# Changing a nanobody against an actinomycete carrier domain

The target is a carrier domain-containing protein from Actinomycetes: MSTAPADVEQTIREFLTRVEKLPEALTPDLPLYADGIGLDSLETAELSAILEDDHGTDPFQGDELPQTVGDILSFYAA

The starting binder is a nanobody (VHH): EVQLVESGGGLVQPGGSLRLSCAASGRTFSIDDNGWFRQAPGKGRELVASIKVGTGSTYYPDSVEGRFTISRDNAKRMVYLQMNSLRAEDTAVYYCAAAAPVSESYFLPYWGQGTQVTVSS

Structure prediction before any mutation:
């Protein structure tokens, strides 16, 4: 398994492309939910599962719910 | 709180049909979005159908569009997945899922135990 930031970012890009929510610029400060990308509850559940399956851990299971793309990337960089 | 129990899986020939059922219990059924996910051997889980609470709007990825239909019956607390024109690539464990719309710091999805669907000639 790989936790390199580029691998995690690619996972996010592929997911967002498939659900047709990839923005023109995927930046770390971009919000994940209604104020940004607009993930709904089941899209968020899917991304959570994909991240755990591909990278071994799930940032959405902690007490601190990720709010931005950068929050996800930072979870794996620590 | 919320419990989801899938049924209706089994062995079917290519081109066949199956209807999966998901019985939901607990307090939040009327406010949850519902979905069906699948996981094939060696692959990650993927969403194959969803239905939004309130509007009833549905979503399907291209791989199943036109073949799968999700529906829900609020009075019976049931979610269904009708699968037609099944192919070998549809072989997977199918999971029912529910989640309230994401808010500020709240995200709590629920998953069923899964039901096996096998499509083989």
């Amino acid at each position: 398994m790989s936790t390199a930031p580029a691998d995690v970012e690619q996972t996010i890009r592929e997911f967002l492309t498939r659900v047709e929510k990839l923005p023109e610029a995927l930046t770390p400060d971009l919000p994940l939910y209604a104020d940004g990308i607009g993930l709904d509850s089941l899209e968020t559940a899917e991304l959570s599962a994909i991240l755990e399956d591909d990278h071994g851990t799930d940032p959405f299971q902690g007490d601190e719910l990720p709010q931005t793309v950068g929050d996800i990337l930072s979870f794996y960089a620590a | 709180e919320v419990q989801l129990v899938e049924s209706g899986g089994g062995l079917v020939q290519p081109g066949g049909s199956l209807r999966l059922s998901c019985a939901a219990s607990g307090r939040t059924f009327s406010i949850d979005d519902n979905g069906w996910f699948r996981q094939a051997p060696g692959k990650g889980r993927e969403l194959v159908a969803s239905i939004k609470v309130g509007t009833g709007s549905t979503y399907y990825p291209d791989s199943v569009e036109g073949r799968f239909t999700i529906s829900r019956d609020n009075a019976k607390r049931m979610v269904y997945l009708q699968m037609n024109s099944l192919r070998a690539e549809d072989t997977a464990v199918y999971y029912c899922a529910a989640a309230a719309p994401v808010s500020e710091s709240y995200f709590l999805p629920y998953w069923g135990q899964g039901t096996q669907v096998t499509v083989s000639s």

The target's site is a helical stretch from Ser41 to Asp53, together with Phe60, Gln61 and loop residues such as Tyr33, Asp40, Leu65 and Gln67. The nanobody starts with CDR1 at the target's Ser41 and Leu42, its framework along the helix, and CDR3 reaching toward the loops. Numbering runs sequentially along each chain, not by an antibody scheme.

All structures and binding effects here are computed, not measured. Each mutant is made from, and compared with, the best design so far, called the reference.

## 1. D33I

D33I is a poorer predicted binder. The binder's Asp33, in CDR1, hydrogen-bonds to the target's Ser41 and rests against Leu42. Isoleucine cannot make that bond and is bulkier, but the mutant has no reliable pose, so the cause is uncertain.

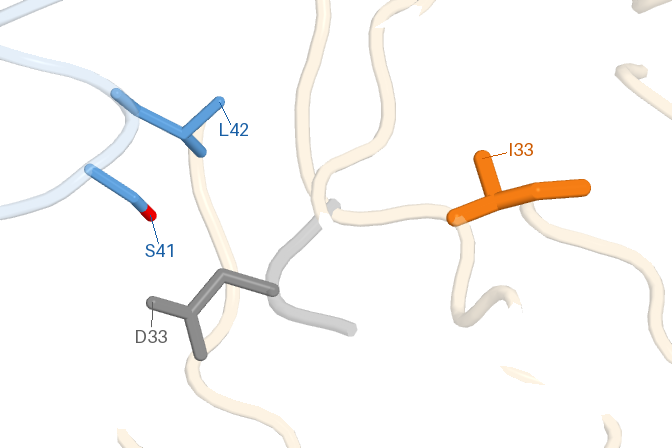
D33I overlaid on the reference pose near target Ser41 and Leu42, with the old side chain gray, the new one orange and target residues blue. The close-ups each come from a single predicted structure, whose polar contacts are dashed; the text counts only contacts that most of the models share.

## 2. P109S

P109S leaves predicted binding about the same. Pro109 in CDR3 only grazes the target's Ala45, and serine grazes Ala45 and Gln61. The binder's Val102 loses touch with target Ser41, at no evident cost. The reference stays.

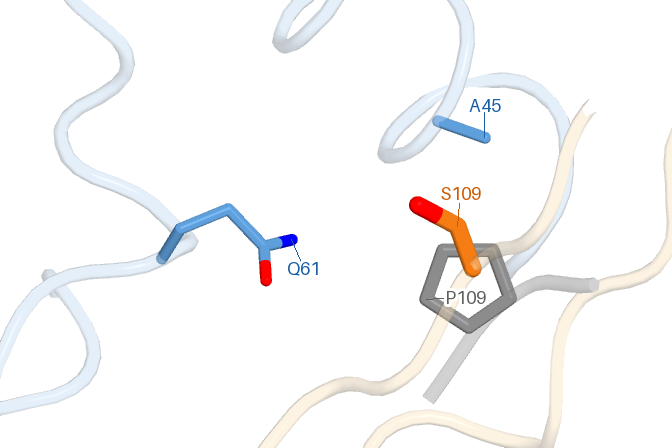
P109S beside target Ala45 and Gln61.

## 3. Y59P/A99T/F107L

This mutant is inferior by the score and cannot be placed with confidence. In the reference, CDR2's Tyr59 and CDR3's Ala99 hardly meet the target, whereas CDR3's Phe107 lies against target Ser41, Thr44, Ala45, Phe60 and Leu65. Losing that ring is a plausible cause, but the changes cannot be separated.

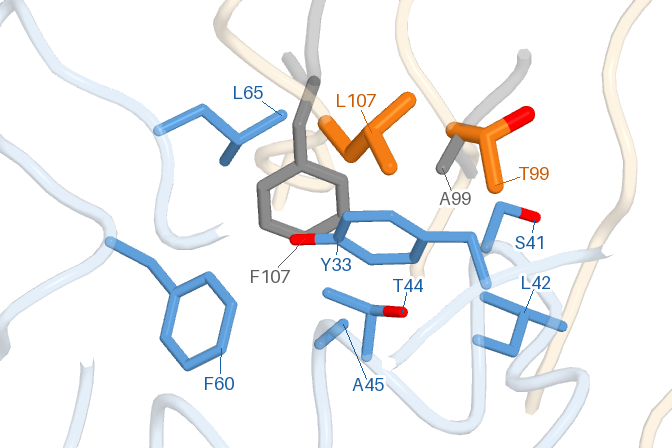
F107L and A99T overlaid on the reference pose, with target Tyr33, Ser41, Leu42, Thr44, Ala45, Phe60 and Leu65.

## 4. V102I

Predicted binding is essentially unchanged by V102I. Valine at this CDR3 position contacts the target's Tyr33 and Ser41, and the longer isoleucine also reaches Thr44 and Leu65. The extra contact brings no clear benefit, and valine stays.

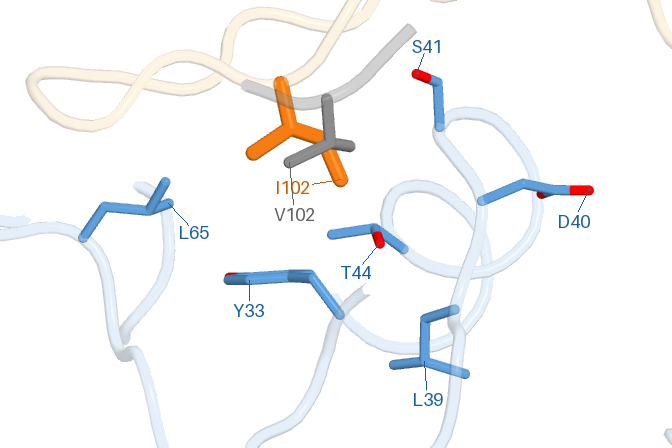
V102I among target Tyr33, Ser41, Thr44 and Leu65.

## 5. G35V

G35V is predicted to bind more weakly. Gly35 in CDR1 just brushes the target's Leu42, and with valine no dependable pose emerges. A branched side chain may crowd this spot or strain the binder's backbone.

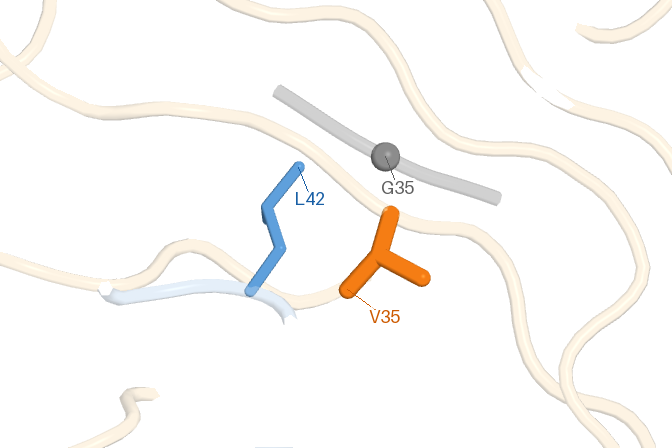
G35V beside target Leu42.

## 6. P101V/E104S/L108K

This CDR3 mutant is a better predicted binder and becomes the reference. Pro101 grazed the target's Ser41, and Glu104 made a backbone hydrogen bond to Gln67; neither replacement keeps a steady contact. Leu108 had none, but Lys108 lies along target Leu65 and hydrogen-bonds to the Gly62 backbone, which suits a long chain with a polar tip.

The pose also shifts. The binder's Arg45 gains a salt bridge to target Glu52, and Phe107 now meets target Tyr33 and Asp40. The binder's Val102 leaves Tyr33 and Ser41, and its Leu47 loses a backbone hydrogen bond to target Glu46. No single change can take the credit.

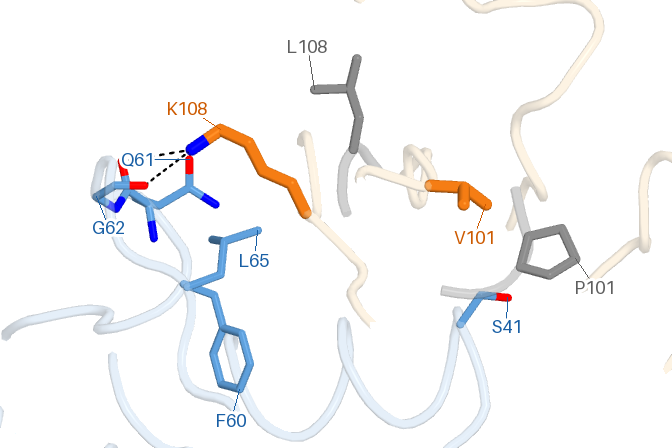
L108K and P101V with target Ser41, Phe60, Gln61, Gly62 and Leu65.

## 7. F107Y

The score rates F107Y about level with the reference. Both rings sit against the target's Tyr33, Asp40, Ser41 and Thr44, and the binder's Pro109 gains contact with Thr44. The added hydroxyl seems tolerated without helping, so phenylalanine stays.

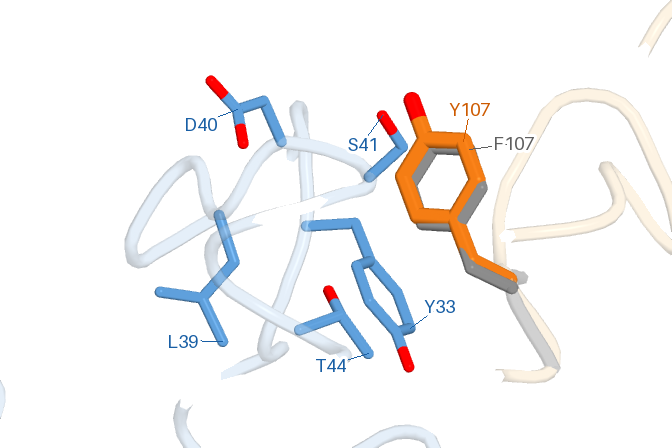
F107Y against target Tyr33, Asp40, Ser41 and Thr44.

## 8. N34K/Y106F/F107L

Weaker binding is predicted for this mutant. CDR1 position 34 only skims the target's Leu42, before and after. In CDR3, Phe106 lacks tyrosine's hydrogen bond to target Gln67 and trades Tyr33 for Leu65, while Leu107 no longer reaches target Asp40. Any of the changes could contribute.

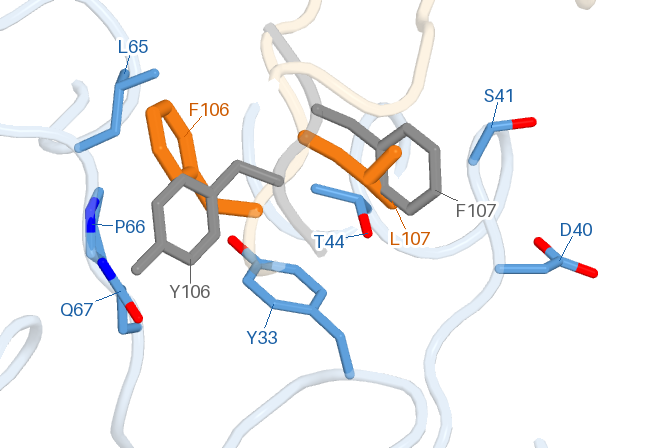
F107L and Y106F near target Tyr33, Asp40, Ser41, Thr44, Leu65 and Gln67.

## 9. Y106Q

Y106Q is superior by the score and becomes the reference. Tyrosine lay against the target's Tyr33 and Gln67 and hydrogen-bonded to the latter; glutamine here keeps only the Tyr33 contact. The contacts do not explain the gain, though an aromatic ring appears unnecessary at this position.

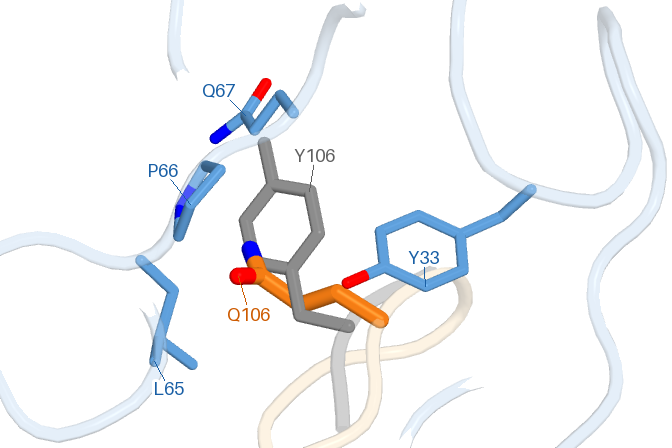
Y106Q near target Tyr33, Leu65 and Gln67.

## 10. F107Q

With F107Q, predicted binding weakens. Glutamine gives up the ring's contacts with target Tyr33, Asp40, Ser41 and Thr44 and merely brushes Leu65. Other binder residues loosen too: Asp33 packs less against Ser41, Val102 leaves Leu65, and Lys108 loses a hydrogen bond it now makes to the target's Phe60 backbone. The ring may steady the surrounding interface.

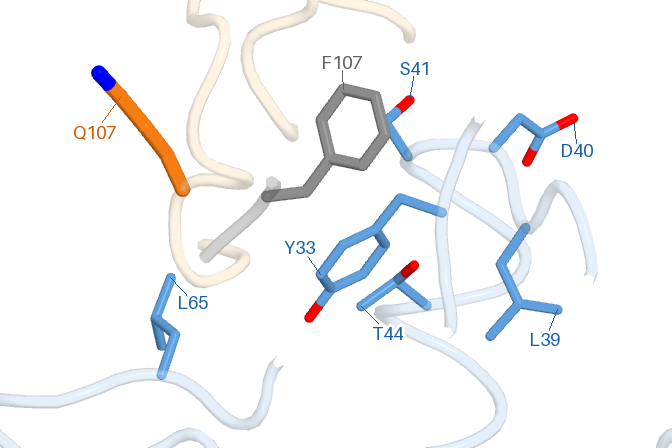
F107Q with target Tyr33, Asp40, Ser41, Thr44 and Leu65.

## 11. D33V

D33V is predicted to bind much more tightly and becomes the reference. Valine gives up aspartate's hydrogen bond to the target's Ser41 but still fits against Ser41 and Leu42. In the framework, Leu47 gains contact with target Leu42, and Arg45 with target Asp53.

Removing a charge beside a leucine, on an acidic target, plausibly helps. Yet isoleucine fared poorly here in mutant 1, so being nonpolar is not enough. Valine's smaller size may matter, or the altered CDR3 and shifted pose.

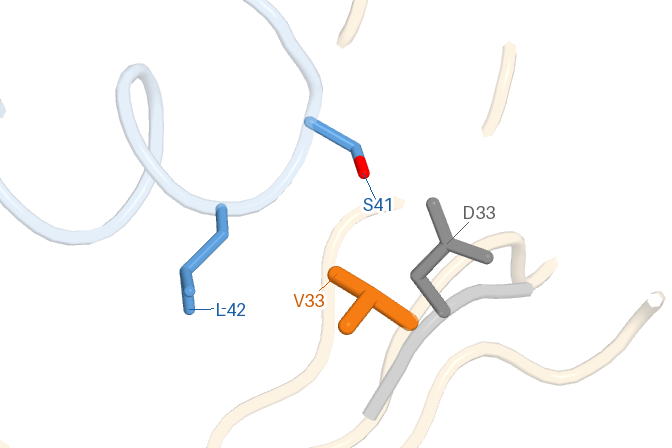
D33V against target Ser41 and Leu42.

## 12. P109T

P109T makes a poorer predicted binder. The binder's Pro109 now nestles against target Thr44, Ala45, Ser48 and Phe60, with a backbone hydrogen bond to Gln61. Threonine keeps the packing and replaces that bond with others to Ser48, Asp58 and the Phe60 backbone. The binder's Lys108 moves its bond from Phe60 to Gly62.

Added hydrogen bonds need not pay, since they displace water. Proline's rigidity may also matter more now than in mutant 2, where it was peripheral.

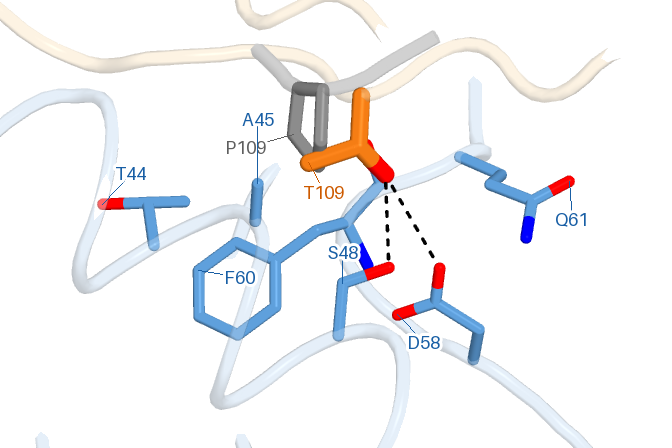
P109T with target Thr44, Ala45, Ser48, Asp58, Phe60 and Gln61.

## 13. P109F

P109F is far inferior by the score, and no trustworthy pose is found. The space that proline fills between the target's helix and Phe60 is probably too small for a phenyl ring.

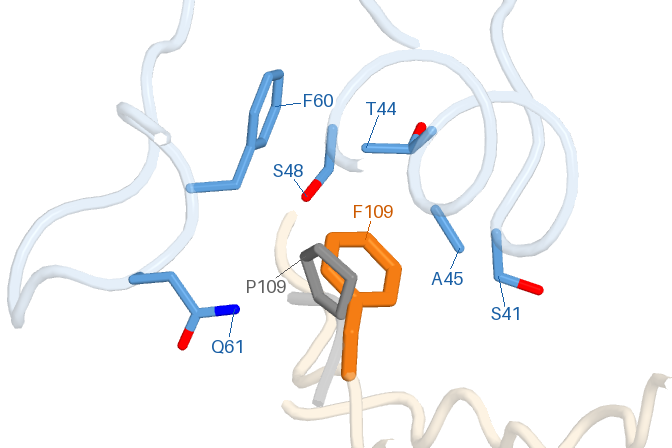
P109F near target Ser41, Thr44, Ala45, Ser48, Phe60 and Gln61.

## 14. S50M

S50M makes little difference to predicted binding. Serine and methionine at this CDR2 position both touch the target's Leu42. Meanwhile the binder's Val33 loses Leu42 and its Phe107 loses packing on target Tyr33, perhaps offsetting any gain. Serine stays.

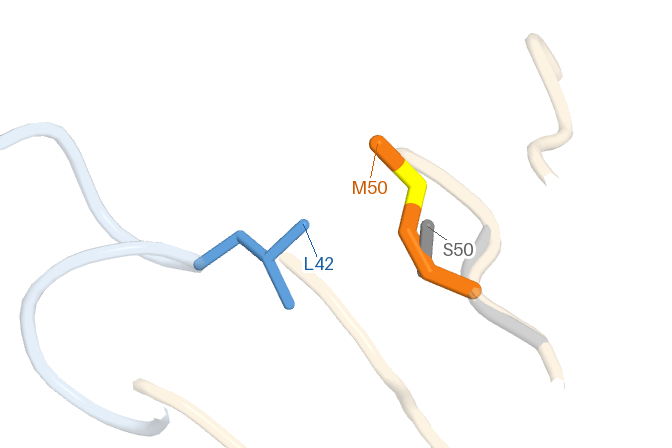
S50M beside target Leu42.

## 15. F107S

F107S lowers predicted affinity. The binder's Phe107 covers target Tyr33, Asp40, Ser41 and Thr44, and by now also makes a backbone hydrogen bond to Tyr33. Serine retains only Ser41, to which it hydrogen-bonds, and the binder's Asp32 loses its packing there. Even with a new bond from Lys108 to the target's Gly62 backbone, polar contacts seem a poor substitute for the ring.

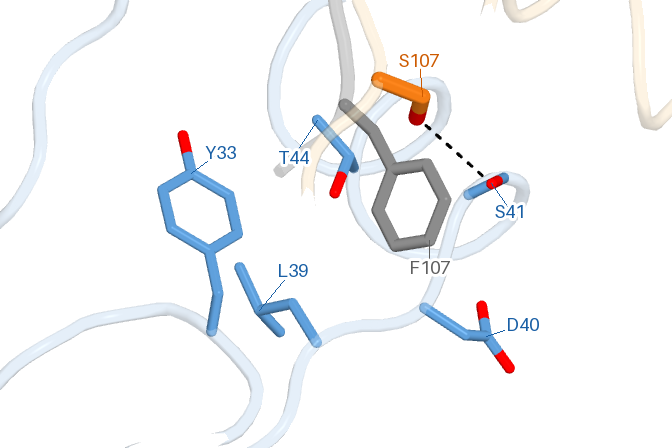
F107S with target Tyr33, Asp40, Ser41 and Thr44.

## 16. F107G

F107G is a much poorer predicted binder. Without a side chain, the position only skims target Ser41, Thr44 and Leu65. The binder's Asp32 again loses packing on Ser41, and Lys108 loses its bond to the target's Phe60 backbone. An unfilled patch and a floppier loop are likely reasons.

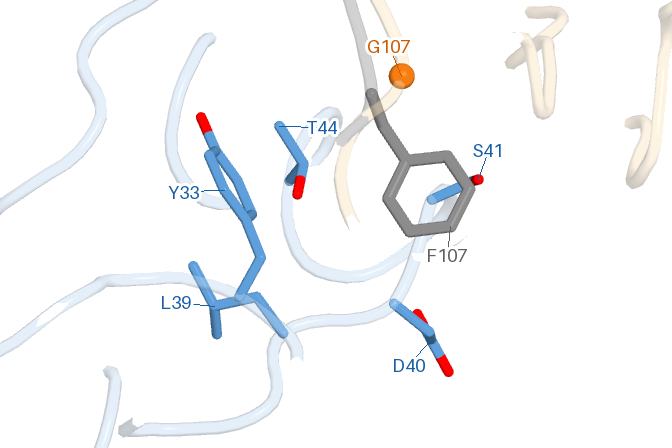
F107G with target Tyr33, Asp40, Ser41 and Thr44.

## 17. V33E/V101P/F107Y

This mutant is predicted to bind far more weakly. The binder's Glu33 hydrogen-bonds to target Ser41 but brings a charge back beside Leu42. Position 101 has no steady contact either way, and Tyr107 holds only target Asp40 and Ser41. The binder's Asp32 loses packing on Ser41, and its Arg45 loses packing and a backbone bond to target Asp53. Since F107Y alone was neutral earlier, the charge is a reasonable suspect, though it is not isolated.

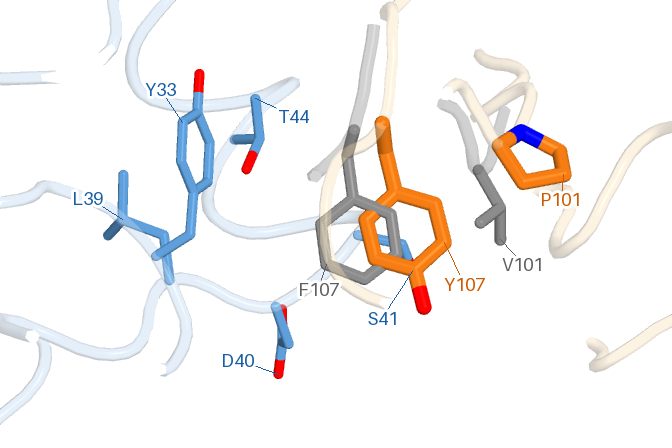
F107Y and V101P with target Tyr33, Asp40, Ser41 and Thr44.

## 18. D32S/S50V/F107V

By the score, this mutant is greatly inferior, and its pose is unresolved. It replaces CDR1's Asp32, which hydrogen-bonds to target Ser41, and Ser50, which touches target Leu42. It also removes the Phe107 ring. That loss fits the earlier results, but the other changes may share the blame.

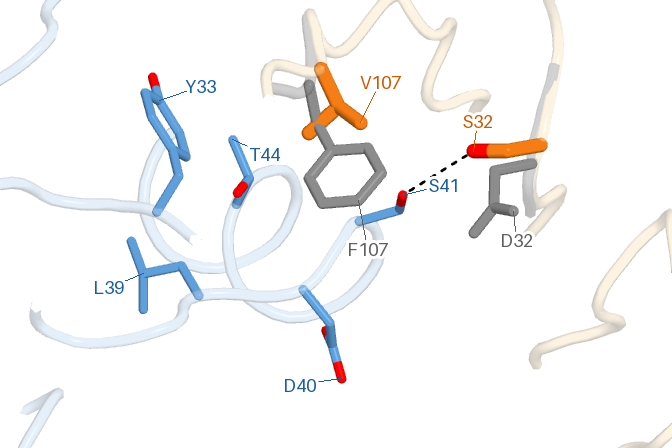
F107V and D32S with target Tyr33, Asp40, Ser41 and Thr44.

## What this target wants from a binder

The best design is mutant 11, carrying D33V/P101V/E104S/Y106Q/L108K: EVQLVESGGGLVQPGGSLRLSCAASGRTFSIDVNGWFRQAPGKGRELVASIKVGTGSTYYPDSVEGRFTISRDNAKRMVYLQMNSLRAEDTAVYYCAAAAVVSSSQFKPYWGQGTQVTVSS

It is a far better predicted binder than the start, with a confidently modelled interface.

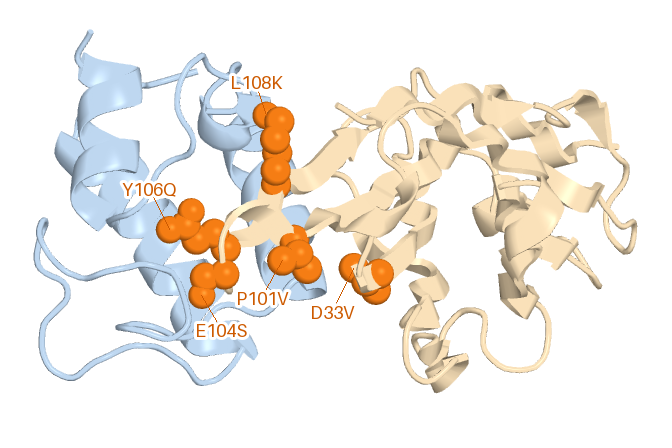
The final complex, with the target pale blue, the binder pale orange and the changed side chains as orange spheres.

The predictions favor an aromatic ring at binder position 107, covering the target's Tyr33, Asp40, Ser41 and Thr44. They favor a small nonpolar valine at 33, against target Ser41 and Leu42, and proline at 109, between the target's helix and Phe60. Glutamine is preferred to tyrosine at 106, and in the final model it touches target Tyr33 and hydrogen-bonds to Gln67.

Other binder contacts are present but were not tested alone: Asp32 bonds to target Ser41, and Lys108 to the Phe60 backbone. In the framework, Arg45 forms salt bridges with target Glu52 and Asp53, while Phe37, Leu47 and Trp111 line the helix.

The predictions argue against small or polar replacements for the ring at 107, acidic side chains at 33, and bulk at 109 or 35. Larger side chains at 50 and 102 offer no clear gain, and extra hydrogen bonds do not by themselves make a better predicted binder.